The target is 7,8-dihydroneopterin aldolase.

Target sequence: MNFNLATIKIKNLRLRTYIGINEDEIKNKQDVVVNVKIDYDAEKATNTDDMSDALNYKTITKAIIKLVEDNRFSLLEKLTADVLSIAAEHSSVRYAEVEVDKPHALRFSDSVSLTLSCNKTG

Starting nanobody, numbered sequentially along its chain, as is the target: QVQLVESGGGLVQAGDSLRLSCAASGLTFSDYAMGWFRQAPGREREFVASILWSGVPLYGTDSVKGRFAISRDNAKNTMYLQMNSLKPEDTAVYYCAAGQILLEDNEADYWGQGTQVTVSS

Structure prediction before any mutation:
Amino acid sequence: MNFNLATIKIKNLRLRTYIGINEDEIKNKQDVVVNVKIDYDAEKATNTDDMSDALNYKTITKAIIKLVEDNRFSLLEKLTADVLSIAAEHSSVRYAEVEVDKPHALRFSDSVSLTLSCNKTG
Amino acid sequence: QVQLVESGGGLVQAGDSLRLSCAASGLTFSDYAMGWFRQAPGREREFVASILWSGVPLYGTDSVKGRFAISRDNAKNTMYLQMNSLKPEDTAVYYCAAGQILLEDNEADYWGQGTQVTVSS
């Protein structure tokens, strides 16, 4: 049996960071919510049941947390692109998509968010 | 044959700066995350910094992040660690590594031999 790609999702990862350019945003951390979708080649792991053949979502999550919480960001584009770089790092990844929400950015909405994605065609 | 060769270590005084280099050969450098780990006597090897293929840096602790800067030059197949405001606590053997994300030493595919950094007070 040959599978298409496997999908791993990191859902609603709630973090705090500096994001934005106005004075309040430079001085104060904000909540952000990160959602990640990774499509990857899992054929070997599904046949071997060997952890070394699987995508390590724990390491990916740890790297995202460290990137987001240990840095300062001016643009949501930069924050989201950096998270996407982590999500797409492993050679088995074929598609990655990252959405970052600023839940307190607008008075009358739940959030504003940015989504970036990439294909790794080889 | 993959080789990672560190250079730039030595004996310095507290407050000094050093720049470590890691020259890589035998791999497609731009496809790897590159990183630095260090091991002091009697301690486990610890993560210092890594830099993803995209140029995104990750740092181990706030102390390192504020003082150390990791960079890479894909044209020269070389990674650097600029270490400023060195402290005696930074004394260790520093190892270059290559892998996919590199936050932990079990994620490294290749290791260098290490270079000694000694910071005297």

All structures and binding effects described here are computed, and none has been measured in an experiment.

## Candidate 1: L58W

The binder's Leu58, in CDR2, rests against Leu67 on a target helix. With L58W, the candidate scores far below the starting design. No reliable pose is predicted, so the new contacts are unknown, but the indole may be too bulky for this spot.

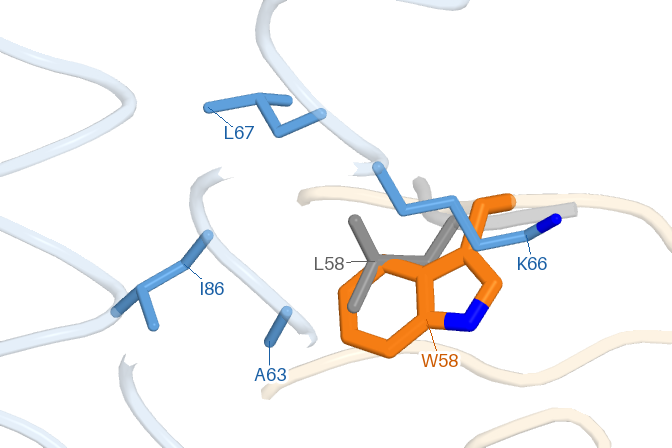
L58W near target Ala63, Lys66, Leu67 and Ile86, with the old side chain gray, the new one orange and the target's residues blue. Here and below, any dashes link polar atoms that lie close in one sampled model; the text counts only contacts that most of the models share.

## Candidate 2: L58R

L58R puts a long, charged side chain in place of the same leucine beside target Leu67. It too is far inferior by the score, and its placement is uncertain. A charge probably suits this hydrophobic contact poorly, so the starting sequence remains the working design.

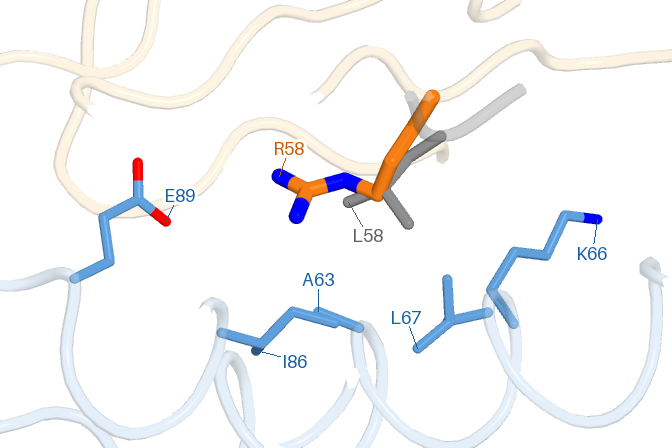
L58R with target Ala63, Lys66, Leu67, Ile86 and Glu89.

## Candidate 3: V56F

Val56, also in the binder's CDR2, lies against target Asp82. The V56F candidate underperforms in silico and is dropped. There is no dependable model of the complex, though a phenyl ring may need more room than the compact valine leaves.

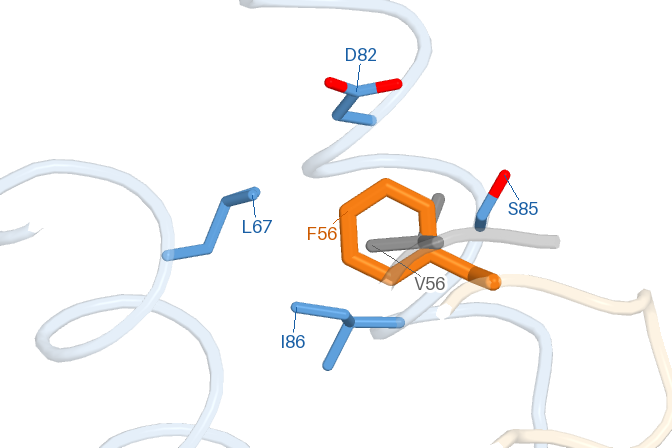
V56F with target Leu67, Asp82, Ser85 and Ile86.

## Candidate 4: E104D

In CDR3, the binder's Glu104 forms a salt bridge with target Lys62. Shortening it through E104D leaves the score essentially unchanged. Aspartate makes the same bridge, suggesting that either acid can reach the lysine. The working design keeps glutamate.

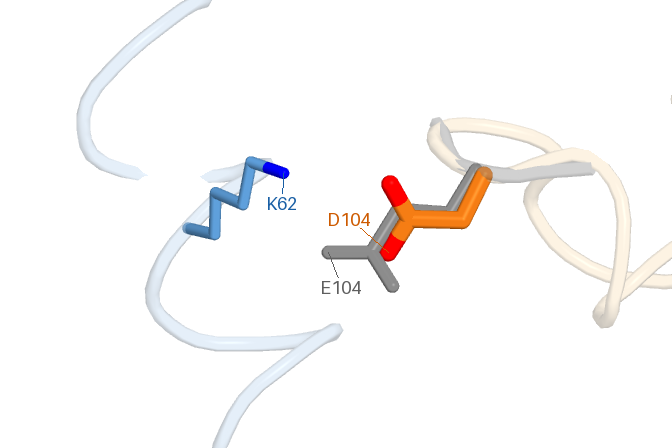
E104D with target Lys62.

## Candidate 5: Y59E

Y59E replaces a CDR2 tyrosine whose backbone hydrogen-bonds to target Lys66. The candidate scores about level with the working design and is not kept.

Glu59 preserves the backbone bond. Elsewhere, binder Asp105 takes over the Lys62 bridge from Glu104, and Leu52 gains contact with target Ser85. Hydrogen bonds from binder Lys65 to target Asp70 and from binder Glu107 to target Thr59 disappear. These shifts may offset one another.

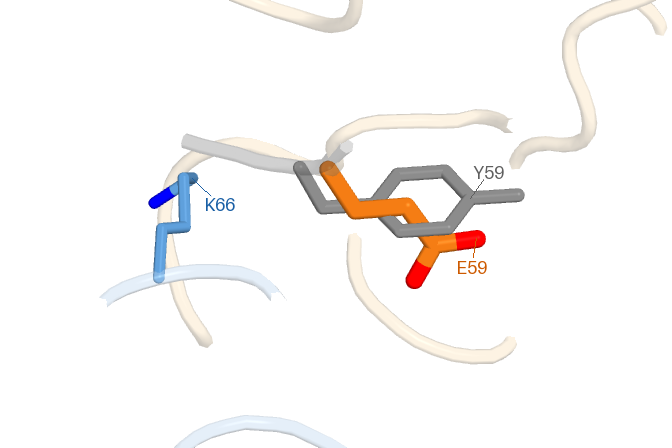
Y59E with target Lys66.

## Candidate 6: W53H and Q100N

The binder's Trp53, in CDR2, leans on target Glu89 and hydrogen-bonds to it. Its Gln100, in CDR3, touches target His90 and bonds to the backbone of Ser91. Together, W53H and Q100N outperform the working design in silico, and both are carried forward.

His53 keeps both interactions with Glu89 and adds a backbone hydrogen bond to it, while Asn100 stays against His90 but loses the Ser91 bond. The added bond could explain the gain, but the two substitutions' contributions cannot be separated.

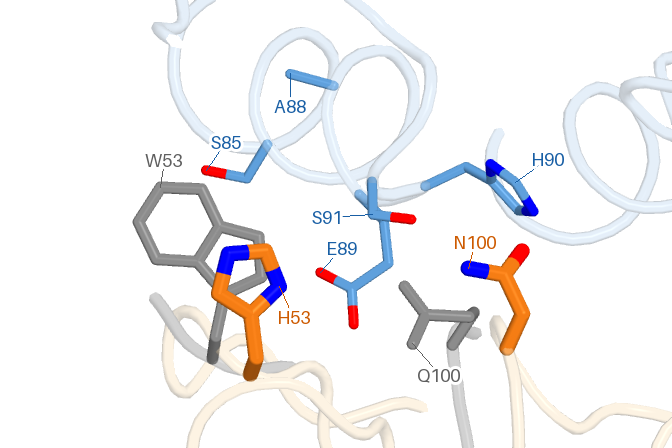
W53H and Q100N with target Ser85, Ala88, Glu89, His90 and Ser91.

## Candidate 7: L52Y

Leu52 in the binder's CDR2 nestles against target Ile86 and Glu89. L52Y is expected to hurt binding, so leucine stays. Tyrosine touches the same two residues, and hydrogen bonds even appear from the binder's Ala33 backbone to Glu89 and from its Ser54 to target Ser85. The contacts do not explain the decline; the ring may simply fit less well.

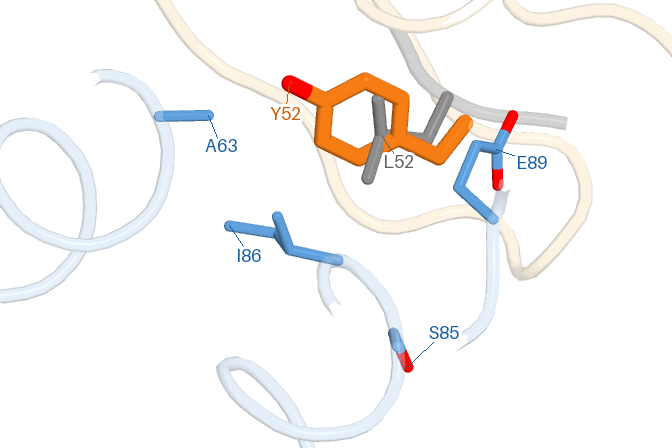
L52Y with target Ala63, Ser85, Ile86 and Glu89.

## Candidate 8: Y59K

Y59K returns to the binder's Tyr59, whose backbone bonds to target Lys66. This candidate is superior by the score and becomes the working design. Lysine retains that bond, as glutamate did, so it seems indifferent to the side chain and does not account for the gain.

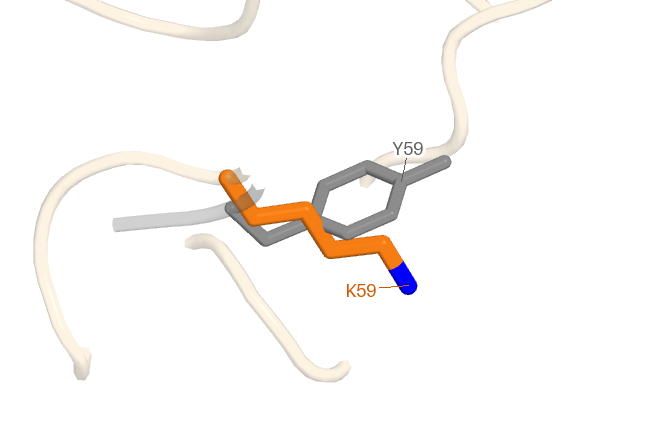
Y59K, with no target residue close enough to be drawn.

## Candidate 9: L58G and L102Q

L58G removes the CDR2 side chain that meets target Leu67. L102Q alters a CDR3 leucine lying among target Thr59, Ile60, Ala63, Ile86 and Glu89. The pair scores far below the working design and is discarded.

The complex cannot be modelled with confidence. Both substitutions remove hydrophobic surface, and glycine may also loosen its loop, but either or both could be responsible.

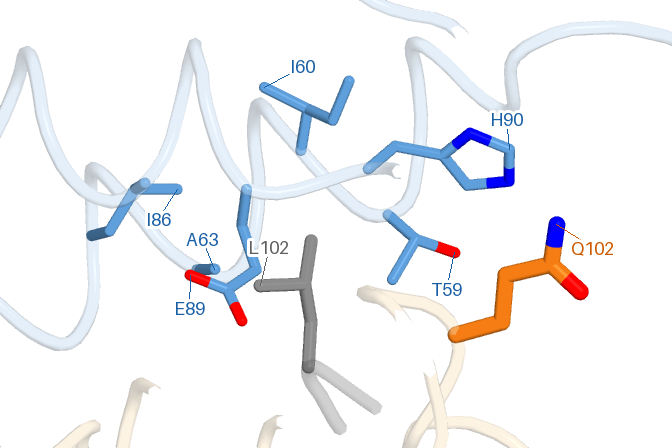
L102Q, with the variant laid onto the earlier design's pose, beside target Thr59, Ile60, Ala63, Ile86, Glu89 and His90.

## Candidate 10: H53S

The binder's His53 rests on target Glu89 and hydrogen-bonds to it through both backbone and side chain. H53S is expected to help binding and joins the working design. Serine gives up the packing but keeps both bonds. This suggests that hydrogen bonding matters more here than a ring, and that a small hydroxyl serves the carboxylate well.

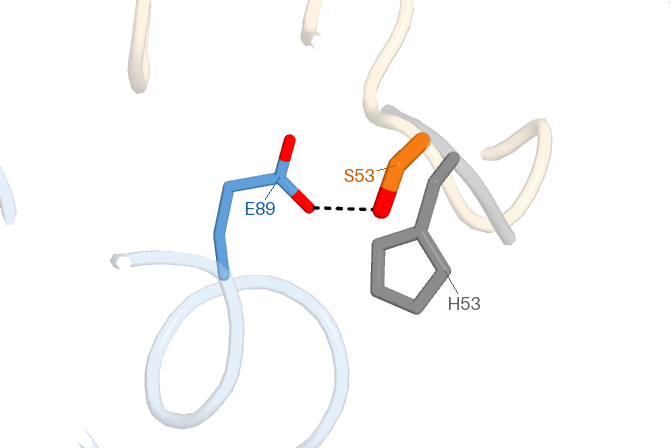
H53S with target Glu89.

## Candidate 11: L103I

Leu103, in the binder's CDR3, lies along target Lys62, Ala63 and Lys66. By the score, L103I makes little difference, and it is not adopted. Isoleucine keeps all three contacts and reaches target Thr59, while binder Val56 and Leu58 pick up contacts with Ser85 and Leu67, respectively. Either isomer apparently covers the alanine and the lysines' hydrocarbon stems adequately.

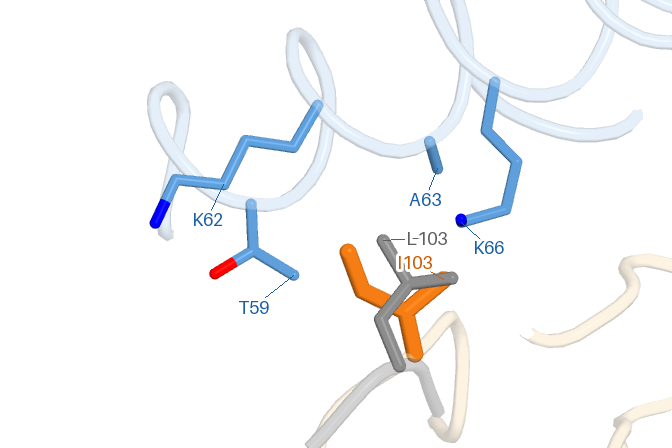
L103I with target Thr59, Lys62, Ala63 and Lys66.

## Candidate 12: S54Q

In the working design, Ser54 of CDR2 hydrogen-bonds to target Ser85. S54Q performs about the same in silico, and serine is retained. Glutamine only grazes Ser85 and Glu89, so the lost bond probably contributes little.

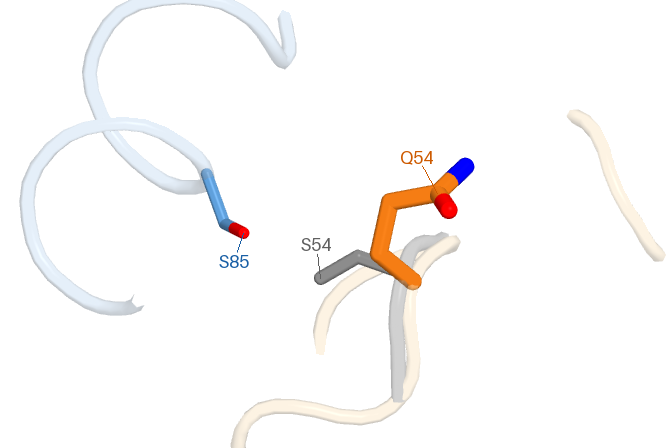
S54Q with target Ser85.

## Candidate 13: L52T

The binder's Leu52 now contacts target Ser85, Ile86 and Glu89. L52T proves inferior by the score and is set aside. Threonine hydrogen-bonds to Ser85 but loses the leucine's packing, and the binder's framework Phe47 comes away from target Lys66. One polar bond seems a poor exchange for that buried surface.

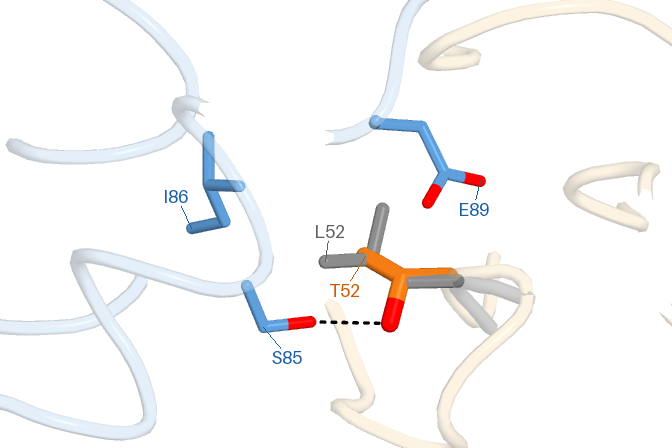
L52T with target Ser85, Ile86 and Glu89.

## Candidate 14: L103N

L103N puts a polar amide in place of the binder leucine spanning target Lys62, Ala63 and Lys66. The substitution is expected to hurt binding and is not kept.

Asparagine merely brushes target Thr59 and Lys62. Binder Glu104 moves its salt bridge from Lys62 to Lys66, and binder Lys65 gains one with target Asp70. Meanwhile, binder Val64 leaves Asp70, and Glu107 loses its bond to Thr59. Since isoleucine is tolerated, the likely cost is lost hydrophobic contact.

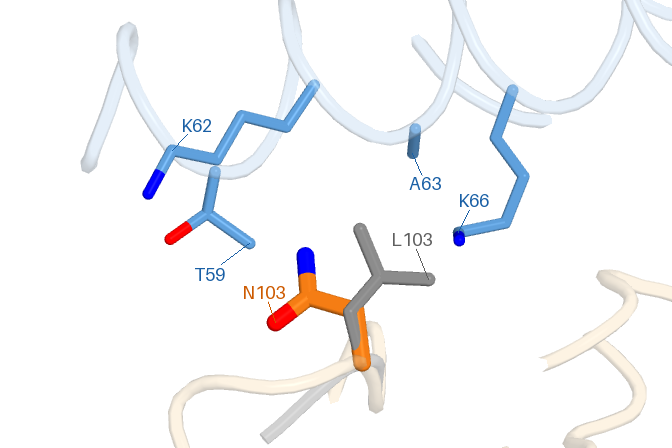
L103N with target Thr59, Lys62, Ala63 and Lys66.

## Candidate 15: L52R

L52R brings a positive charge to the binder position that touches target Ser85, Ile86 and Glu89. The candidate underperforms by a wide margin in silico, so leucine remains. No trustworthy pose emerges. Although Glu89 offers an opposite charge, the results with tyrosine, threonine and arginine together suggest a site suited to a medium-sized aliphatic side chain.

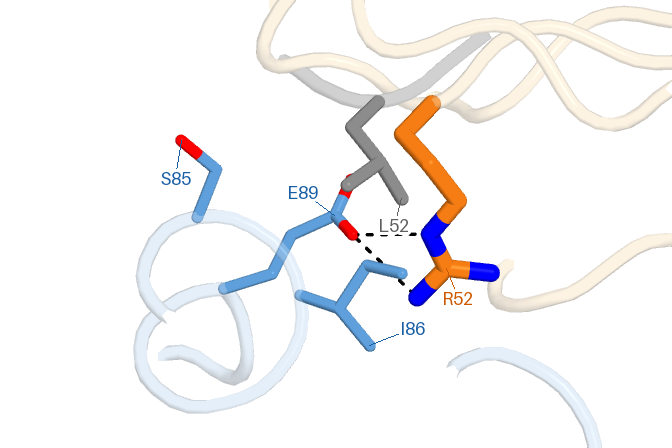
L52R with target Ser85, Ile86 and Glu89.

## Candidate 16: N100K and I101Y

In the binder's CDR3, Asn100 touches target His90, and Ile101 sits among target Thr59, Ile60, Ile86 and Glu89. Combining N100K with I101Y gives a candidate that scores far below the working design, and neither is kept.

Both new residues retain the old contacts, and Tyr101 adds a hydrogen bond to the Ile86 backbone, while binder Leu52 loses touch with Ser85. These changes hardly explain so large a drop. Crowding by the ring or a poorly placed charge is possible, but neither substitution is tested alone.

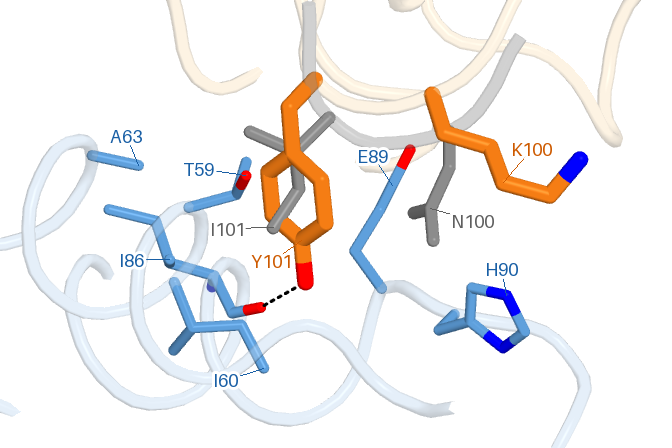
N100K and I101Y with target Thr59, Ile60, Ala63, Ile86, Glu89 and His90.

## The final design

Candidate 10 is the best overall. It carries W53S, Y59K and Q100N, scores far above the starting design and has a confidently predicted interface.

Final sequence: QVQLVESGGGLVQAGDSLRLSCAASGLTFSDYAMGWFRQAPGREREFVASILSSGVPLKGTDSVKGRFAISRDNAKNTMYLQMNSLKPEDTAVYYCAAGNILLEDNEADYWGQGTQVTVSS

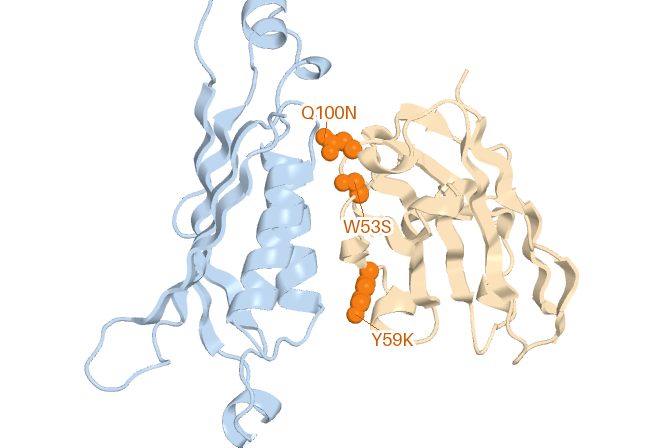
The whole final complex, with the target pale blue, the binder pale orange and the side chains that differ from the start as orange spheres.

## What the target wants

The predictions favor medium-sized aliphatic side chains against the target's helices. Binder Leu52 covers Ser85, Ile86 and Glu89, while leucine or isoleucine at 103 covers Lys62, Ala63 and Lys66. Val56 and Leu58 are also best kept, although Leu58's contact with Leu67 comes and goes between models. Ile101 and Leu102 look worth preserving on weaker evidence, since each is changed only as part of a pair.

Among polar contacts, the models favor a small hydrogen-bonding residue at 53 facing target Glu89, which the backbone of binder Ala33 also engages. Lysine is preferred at 59, and in the final model it bonds to target Asn71 as well as holding Lys66 through its backbone. Either acid at 104 pairs with target Lys62, Asn100 remains against target His90, and position 54 accepts serine or glutamine.

The substitutions predicted to hurt on their own are aromatic rings at 52, 56 or 58, arginine at 52 or 58, and small polar residues at 52 or 103. On this surface, an extra hydrogen bond or salt bridge is not expected to make up for lost hydrophobic fit.